The binder, an antibody Fv, covered a patch of β-strands on a YopX domain-containing protein from Savagea, along with an adjoining helical stretch and nearby loops. The patch mixed aromatic and aliphatic side chains with polar and charged ones. Every structure and binding outcome here came from a predictive model, and none was measured.

Target sequence: MKSFRYWDEETKQMSEEAKDGAIAMERYPKKSADNQPLYEQDLVQLVQYDGLLRNEYFGVLKKQNGAFVVEDLGEGIVEINEEKAHIFKLGNIFENPDMIKNLRRSISGYYGC

Starting binder: VH: EVQLQQSGPELVKPGASVKMSCKASGYTLTGDVANWVKQSHGKSLEWIGRIDIDSGDTFYNQKFKGKATLTVDKSSRTAHMELRSLTSADSALYFCVRSHWARGLLGGYWGQGTTVTVSS VL: DILLTQSPAILSVSPGERVSFSCRASQSIRLYLHWYQQRTNGSPRLVIKYASILESGIPSRFSGSGSGTDFTLSINSVESEDIADYYCQQSKSLPPTFGGGTKLEIK

Here is the predicted structure of the unmutated complex.
């Protein structure tokens, strides 16, 4: 079981093997709702319910104060309710930098007229 | 890996009913919901409704209440749609889309479609 | 129900040209707009999700933009395999709804 994923900034490669100078990303304890592994710095869709209210967020999976959270691109830090959350992987900040930029524009409504 | 097989084409008379099926194979879907989509001759697409494969819970587009009935055979995980009181307006291609309930149609697997022809 | 209006009904272009498809929503749907490709005798295939995210396995010549009510699908250099009907679909509100489609033809 692999607890970390690594990004090598010099080679622009993601790896499951540790390397000197690589950025380490911790694995989230559960797989995504469609059965994929999740790590820090993954871009995700988070769907969770508060009673009948469906909340949906698009953001970066991060670890903060010992707990995983989603830094929503529009709303800031969102706590994950592990029992009621469904998480889907969209990409990650290293391999998909344009995805984050484009999502942020769509959320903010800055597609110009 | 995931393959959806829908039942074959149906040629039926006005006033009759037809029941079609949608079976998944190859991979177990999580959060599995069967959606049904009608594609009419003008190529327009309309969502009919959905059924949760595990619970049998349904949700219908208001437009199709009374026309379509969605059921599931939980043992085979086969979704069914019955159309009743058929008219020429019901002649169309009907797609089954299996997806996770949290994503609607996104990430869904589309069947090949079932053609229904209502002849006078 | 949220109405999606696609224009034009038909786009005729030469190979290698850039083409853009328009979808307009009757009310704001934020980023909840998705694009599908349907080839003759085929099932719809997701191309772009959430206005701008390219679906896995879709060529990079496809891109999407827009937010709110006005959305665009673009192909920056059309290839013969891109001949298809293209539909937008919203997931902001139930029922999900589709646009009327735009047919892409090669001259």
């Amino acid at each position: 079981m692999k607890s970390f994923r690594y990004w090598d900034e010099e080679t622009k490669q993601m790896s499951e093997e540790a390397k000197d100078g690589a950025i380490a990303m911790e694995r989230y304890p559960k797989k995504s709702a469609d059965n994929q592994p999740l790590y820090e710095q993954d871009l995700v869709q988070l769907v969770q319910y508060d009673g009948l209210l469906r909340n949906e967020y698009f953001g970066v999976l991060k670890k903060q104060n010992g707990a995983f959270v989603v830094e929503d691109l529009g709303e800031g830090i969102v706590e994950i309710n592990e029992e009621k959350a469904h998480i889907f992987k969209l990409g990650n900040i290293f391999e998909n930098p344009d995805m984050i930029k484009n999502l942020r524009r769509s959320i903010s409504g800055y597609y110009g007229c | 890996e995931v393959q959806l097989q829908q039942s074959g084409p149906e040629l039926v008379k006005p006033g009759a009913s037809v029941k079609m099926s949608c079976k998944a194979s190859g991979y177990t879907l999580t959060g599995d919901v069967a959606n049904w989509v009608k594609q009419s001759h003008g190529k327009s697409l309309e969502w009919i409704g959905r059924i949760d494969i595990d619970s049998g819970d349904t949700f219908y587009n208001q437009k199709f209440k009374g026309k379509a009935t969605l059921t599931v055979d939980k043992s085979s995980r086969t979704a069914h749609m019955e159309l009743r009181s058929l008219t020429s307006a019901d002649s169309a291609l009907y797609f089954c889309v299996r997806s996770h309930w949290a994503r609607g149609l996104l990430g869904g697997y589309w069947g090949q479609g079932t053609t229904v022809t209502v002849s006078s | 129900d949220i109405l999606l209006t696609q224009s034009p009904a038909i786009l005729s272009v030469s190979p290698g040209e850039r083409v853009s498809f328009s979808c307009r929503a009757s009310q704001s749907i934020r980023l909840y707009l998705h694009w599908y490709q349907q080839r003759t005798n085929g099932s719809p295939r997701l191309v772009i999700k959430y206005a701008s995210i390219l679906e896995s396995g879709i060529p990079s010549r496809f891109s999407g933009s827009g937010s709110g009510t006005d959305f665009t699908l673009s192909i920056n250099s059309v290839e013969s395999e891109d001949i298809a009907d293209y539909y937008c679909q919203q997931s902001k509100s139930l029922p999900p709804t589709f646009g009327g489609g735009t047919k892409l033809e090669i001259k």

Numbering runs sequentially along each chain, without an antibody numbering scheme. Binder residues are marked VH or VL.

## Candidate 1

Mutating VH Arg103 to Ala, in CDR-H3, gave a better predicted binder than the starting design. The arginine had hydrogen-bonded to target Gln45 and rested against target Phe88, and alanine kept only the Phe88 contact. A small nonpolar group may suit that ring better than a long, charged chain that is costly to bury. This became the running best.

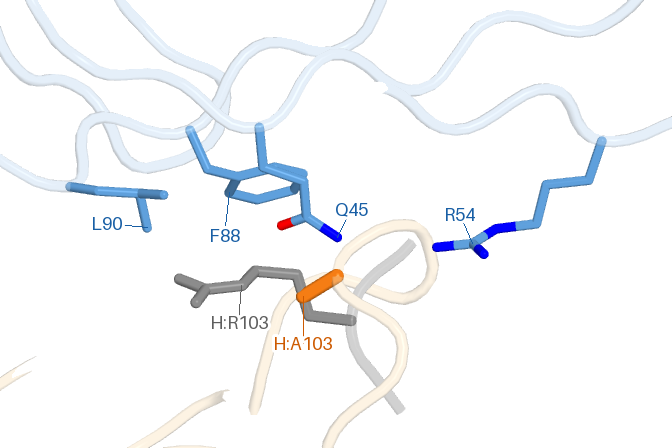
VH Arg103 to Ala near target Gln45, Arg54, Phe88 and Leu90, with the old side chain gray, the new one orange and target residues blue. Here and below, any dashes link polar atoms that lie close in one sampled model; the text follows the consensus of the predictions, so the two can differ.

## Candidate 2

VH His100 to Ser and VL Leu31 to Asp together made a much poorer predicted binder. The histidine had lain against target Ala33, His86 and Phe88, and the leucine against target Phe58. The variant could not be placed reliably. Both mutations probably took cover away from aromatic surface, though their effects could not be separated.

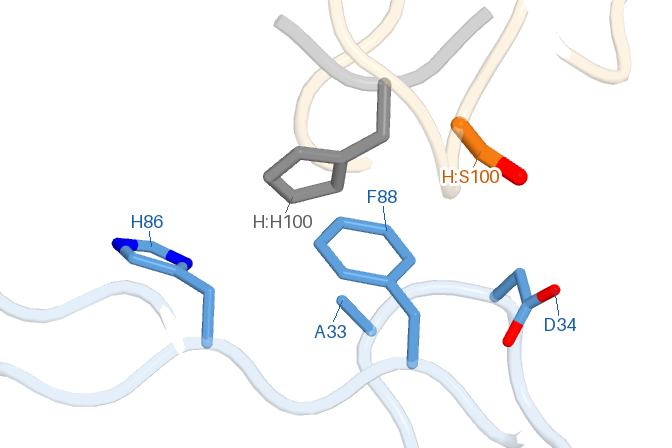
VH His100 to Ser, overlaid on the earlier pose, with target Ala33, Asp34, His86 and Phe88.

## Candidate 3

With VH Gly104 to Tyr and VL Leu54 to Pro, predicted binding was about unchanged. The tyrosine leaned on target Arg54, which glycine had only grazed, and the proline brushed target Met99 from a previously uninvolved CDR-L2 position. The added contact brought no evident benefit, and neither mutation was kept.

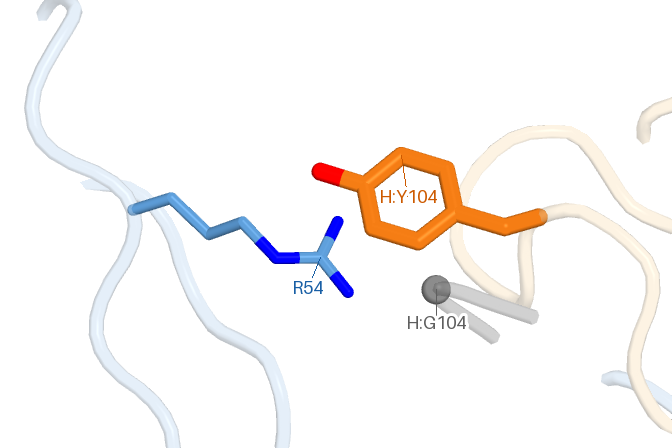
VH Gly104 to Tyr beside target Arg54, with the old binder overlaid on the new pose.

## Candidate 4

A much poorer predicted binder came from VL Tyr32 to Asn with VL Ser52 to Tyr. In CDR-L1, Tyr32 had both lain against and hydrogen-bonded to target Glu56, while Ser52 in CDR-L2 had touched target Asn102. No dependable binding mode emerged. Asparagine may have been too short to reach the glutamate, although the new tyrosine could also have contributed.

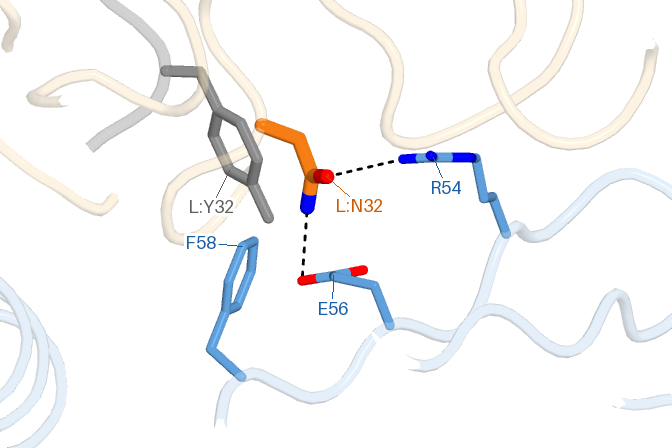
VL Tyr32 to Asn with target Arg54, Glu56 and Phe58.

## Candidate 5

Combining VH Ser99 to Thr with VH Gly104 to Tyr yielded a comparable predicted binder. Neither serine nor threonine at VH 99 engaged the target consistently. The tyrosine again met target Arg54, and VL Tyr50 picked up a contact with target Leu90, but the running best stood.

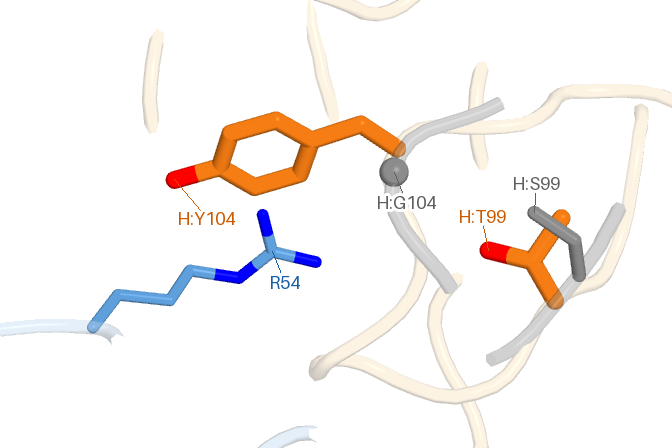
VH Gly104 to Tyr and VH Ser99 to Thr, with target Arg54.

## Candidate 6

VL Lys49 to Thr, paired with VL Ser52 to Gln, produced a far poorer predicted binder. The framework lysine had only skimmed target Leu90, and the serine had sat against target Asn102. The modelled complex became uncertain, which such modest contacts do not readily explain. One possibility is that the mutations disturbed the shape of CDR-L2.

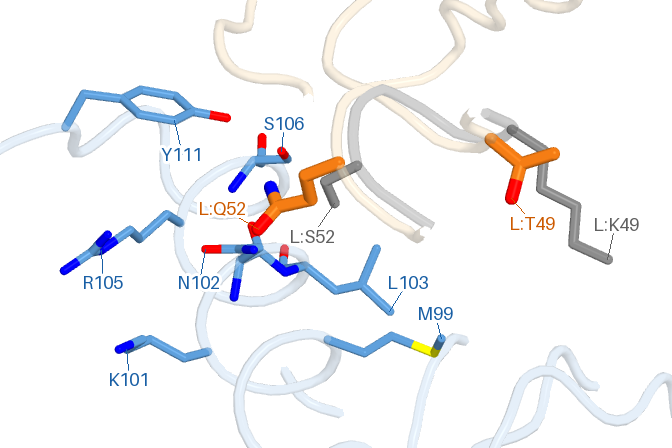
VL Ser52 to Gln and VL Lys49 to Thr, overlaid on the earlier pose, with target Met99, Lys101, Asn102, Leu103, Arg105, Ser106 and Tyr111.

## Candidate 7

VL Ala51 to Thr left predicted binding much as it was. Both side chains made only glancing contact with Ser106 in the target's helical stretch. The position apparently had room for a branched residue, but the hydroxyl found no partner, and alanine stayed.

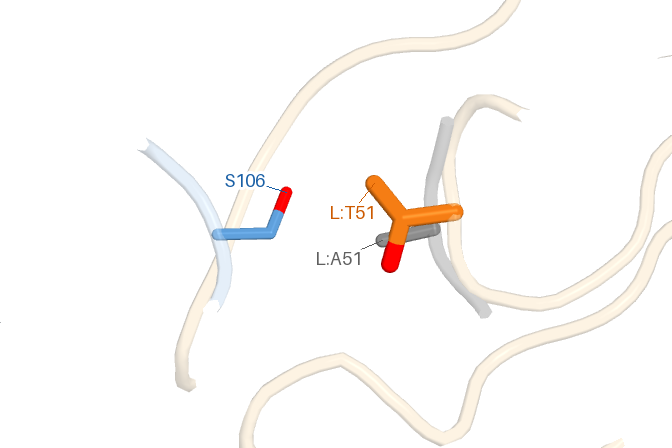
VL Ala51 to Thr beside target Ser106.

## Candidate 8

The candidate carrying VH Thr30 to Arg and VL Tyr50 to Phe was a far poorer predicted binder. The threonine had hydrogen-bonded to the backbone of target Ala33. The tyrosine had hydrogen-bonded to target Gln45 while lying against it and target Phe58. No trustworthy pose was found. Each mutation removed a hydroxyl at a hydrogen-bonding position, so either could have been responsible.

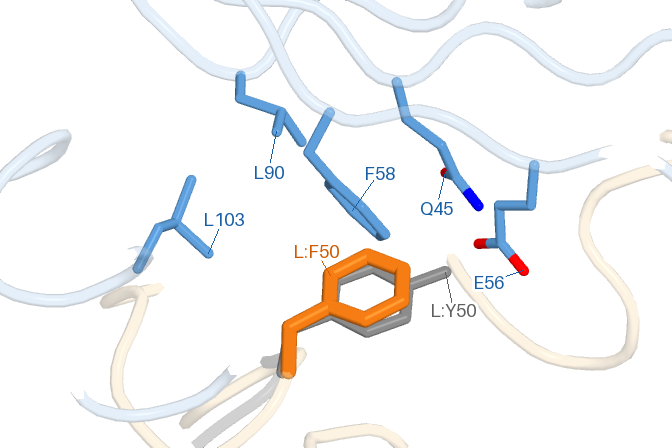
VL Tyr50 to Phe with target Gln45, Glu56, Phe58, Leu90 and Leu103.

## Candidate 9

VH Gly31 to Asp and VL Ala51 to Glu together gave a better predicted binder. The glutamate hydrogen-bonded to target Ser106, which alanine had scarcely reached, while VH 31 in CDR-H1 stayed uninvolved. Meanwhile, VH Thr30 lost its bond to target Ala33, and VL Ser67 no longer nestled against target Ser106. The glutamate's reach and ability to accept a hydrogen bond plausibly helped, though it was not tested alone. Both mutations entered the running best.

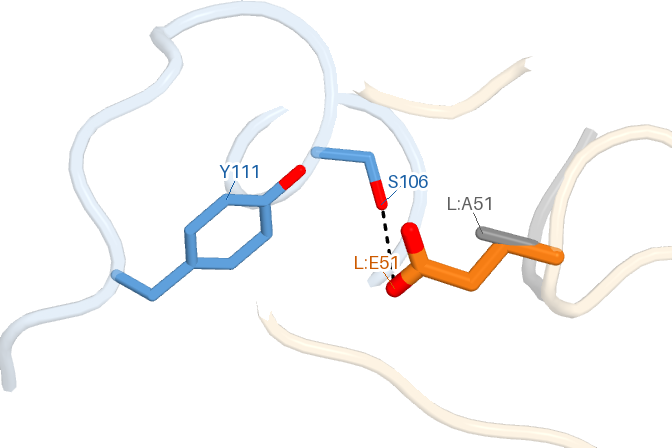
VL Ala51 to Glu with target Ser106 and Tyr111.

## Candidate 10

On its own, VH Ala102 to Asp made for a much poorer predicted binder. This CDR-H3 alanine had fitted against target His86 and Phe88, with its backbone hydrogen-bonded to target Arg54. With aspartate, the binder had no convincing placement. Despite the nearby arginine, the site probably could not accommodate a larger, charged group against those rings.

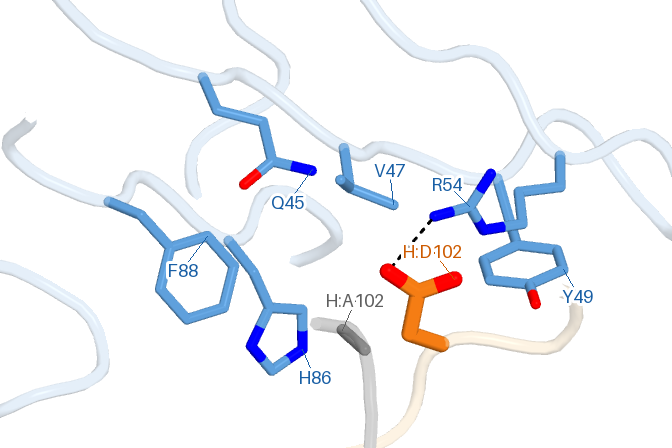
VH Ala102 to Asp with target Gln45, Val47, Tyr49, Arg54, His86 and Phe88.

## Candidate 11

Changing VL Tyr50 to Thr and VL Glu51 to Asn resulted in a far poorer predicted binder. These CDR-L2 neighbors had supplied hydrogen bonds to target Gln45 and Ser106 respectively, plus a ring against target Phe58. The variant's position was left in doubt. Both replacements were polar but shorter, and may have fallen short of their partners.

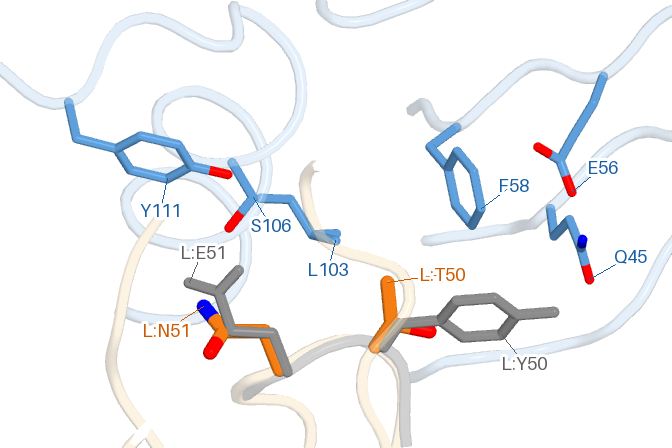
VL Tyr50 to Thr and VL Glu51 to Asn, overlaid on the earlier pose, with target Gln45, Glu56, Phe58, Leu103, Ser106 and Tyr111.

## Candidate 12

VL Tyr50 to Gln, with no other mutation, gave a much poorer predicted binder. No reliable complex was modelled, so changing this position alone was enough to upset the interface. Glutamine can form hydrogen bonds, but it presumably could not replace a rigid ring that covered target Phe58 while presenting a hydroxyl to target Gln45.

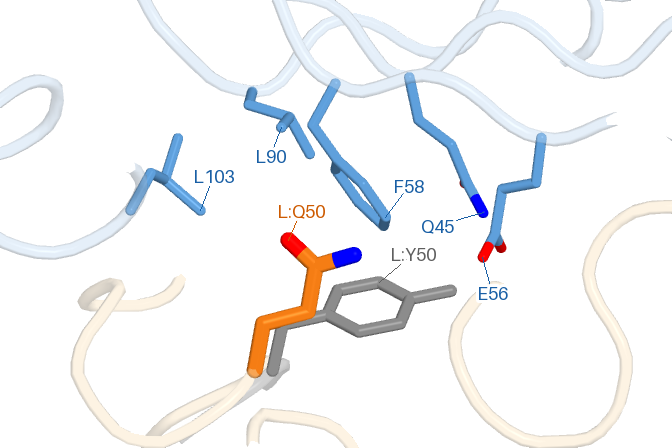
VL Tyr50 to Gln, overlaid on the earlier pose, with target Gln45, Glu56, Phe58, Leu90 and Leu103.

## Candidate 13

A better predicted binder resulted from VH Ser99 to Thr with VH Trp101 to Ile. The tryptophan had lain against target Tyr49 and His86, whereas isoleucine only brushed Tyr49, and VH 99 still had no regular partner. VH Ala102, however, gained a contact with target Val47, suggesting that less bulk let CDR-H3 settle more closely. The threonine had brought no gain as part of candidate 5, which points to the isoleucine without isolating it. Both were carried into the running best.

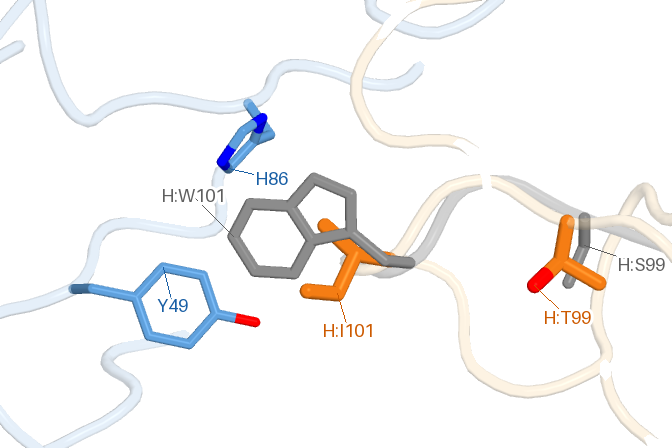
VH Trp101 to Ile and VH Ser99 to Thr, with target Tyr49 and His86.

## Candidate 14

VH Gly104 to Tyr with VL Leu33 to Ile was neither a better nor a poorer predicted binder. The tyrosine reached target Arg54, where the glycine now had no lasting contact, and VL 33 remained outside the interface. Aromatic rings can pair well with arginine, but this pairing seemed to add little. Neither mutation was retained.

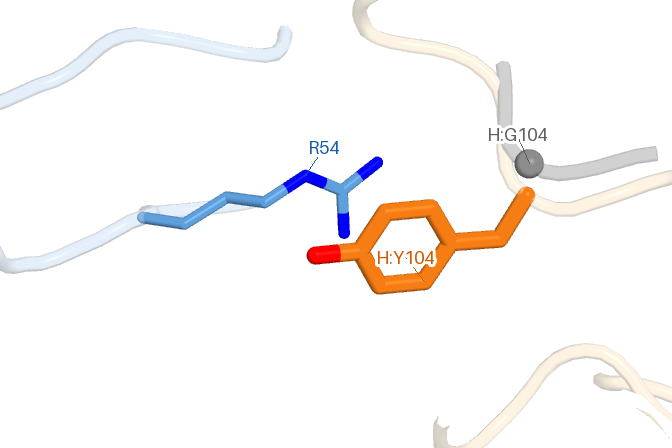
VH Gly104 to Tyr next to target Arg54.

## Candidate 15

Together, VH Ala102 to Gln and VL Tyr50 to Phe made a far poorer predicted binder. The glutamine kept the backbone bond to target Arg54 and the contacts with target His86 and Phe88. It added hydrogen bonds to target Tyr49 and Arg54 but lost target Val47. The phenylalanine still lay against target Gln45 and Phe58, without the hydrogen bond, and the binder moved on the target. Crowding at VH 102, the missing hydroxyl or both may have outweighed the new bonds.

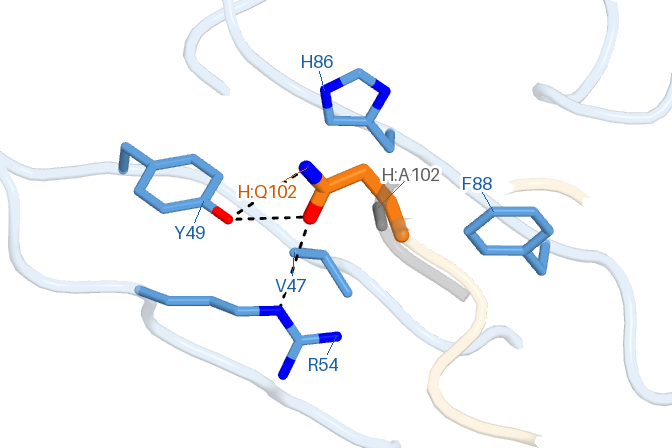
VH Ala102 to Gln with target Val47, Tyr49, Arg54, His86 and Phe88.

## Candidate 16

VH Gly104 to Tyr and VL Leu54 to Pro, applied to the updated running best, gave an essentially equivalent predicted binder. As in candidate 3, the tyrosine met target Arg54 and the proline grazed target Met99. The intervening mutations had not made these contacts useful, and the pair was left out.

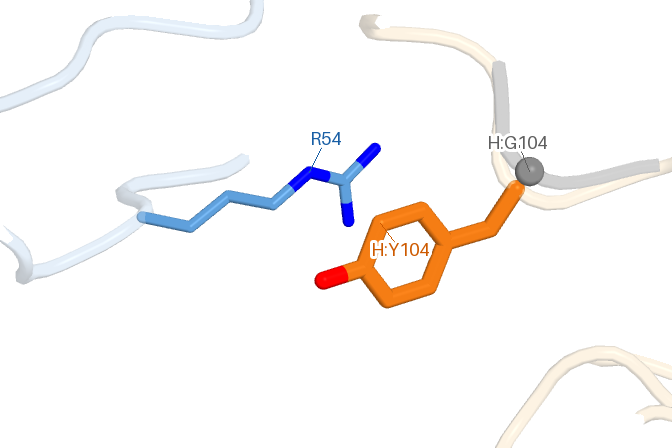
VH Gly104 to Tyr alongside target Arg54.

## Candidate 17

VL Leu33 to Ile alone made no appreciable difference to predicted binding. Neither residue at this CDR-L1 position held a contact with the target, and exchanging similar hydrophobic side chains probably left the loop intact. Leucine was kept.

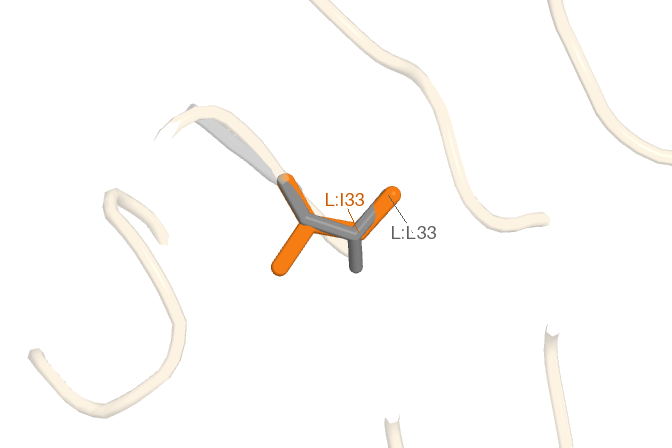
VL Leu33 to Ile, with no target residue near enough to be drawn.

## Candidate 18

With VL Glu51 to Trp and VL Ser52 to His, the candidate was a similar predicted binder to the running best. Tryptophan preserved a hydrogen bond to target Ser106 and lay against it and target Asn102. Histidine met target Asn102 and Leu103, where serine had only skimmed Asn102. VL Arg30 bonded to the backbone of target Ile107, VL Leu31 reached that same residue, and VL Tyr50 reached target Leu90. However, VL Tyr50 lost its close fit against target Gln45, and VL Ile53 lost target Leu103. Gains and losses may have cancelled, and the pair was not adopted.

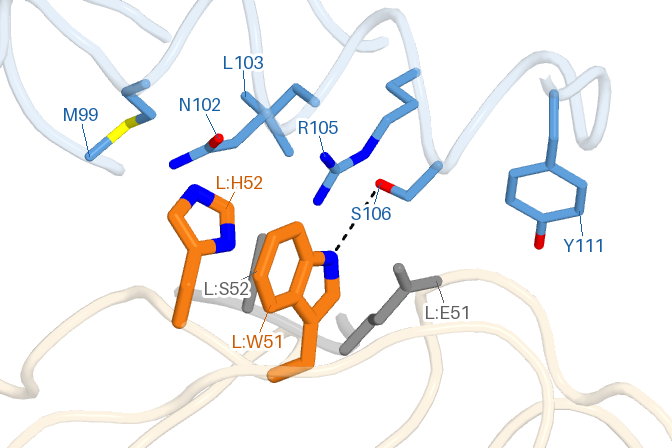
VL Glu51 to Trp and VL Ser52 to His, with target Met99, Asn102, Leu103, Arg105, Ser106 and Tyr111.

## Final design and the target's preferences

Candidate 13 was the best overall, carrying VH Gly31 to Asp, Ser99 to Thr, Trp101 to Ile and Arg103 to Ala, plus VL Ala51 to Glu. It was a far better predicted binder than the starting design, although confidence in its modelled interface was only moderate.

Final binder: VH: EVQLQQSGPELVKPGASVKMSCKASGYTLTDDVANWVKQSHGKSLEWIGRIDIDSGDTFYNQKFKGKATLTVDKSSRTAHMELRSLTSADSALYFCVRTHIAAGLLGGYWGQGTTVTVSS VL: DILLTQSPAILSVSPGERVSFSCRASQSIRLYLHWYQQRTNGSPRLVIKYESILESGIPSRFSGSGSGTDFTLSINSVESEDIADYYCQQSKSLPPTFGGGTKLEIK

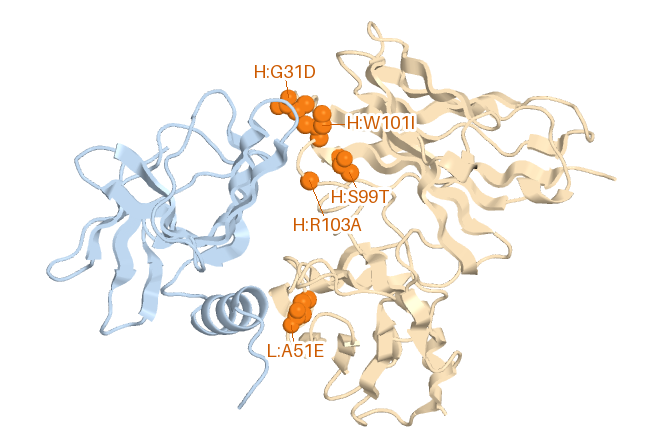
The whole final complex, with the target pale blue, the binder pale orange and side chains that differ from the start as orange spheres.

The predictions favored compact, nonpolar CDR-H3 side chains on the target's strands. VH Ala102 fitted against target Val47, His86 and Phe88 and bonded through its backbone to target Arg54. Alanine outperformed arginine at VH 103, and the best design had isoleucine in place of tryptophan at VH 101. Beside them, VH His100 covered target Ala33, His86 and Phe88 and hydrogen-bonded to His86, while VH Tyr27 bonded to target Asn35.

Around target Phe58, the predictions favored rings bearing hydroxyls: VL Tyr50 bonded to target Gln45 and VL Tyr32 to target Glu56, with VL Leu31 adding hydrophobic cover. Of these, only Tyr50 was tested alone. Toward the helical stretch, the favored design had a long hydrogen-bonding side chain at VL 51 for target Ser106, and hydrophobic VL Ile53 against target Leu90, Met99 and Leu103.

The predictions argued against replacing VL Tyr50 or putting a larger polar or charged residue at VH 102 and, less certainly, against shrinking VH His100, VL Leu31 or VL Tyr32. Extra bulk at VH 104 or at VL 51 and 52 added contacts without improving predicted binding.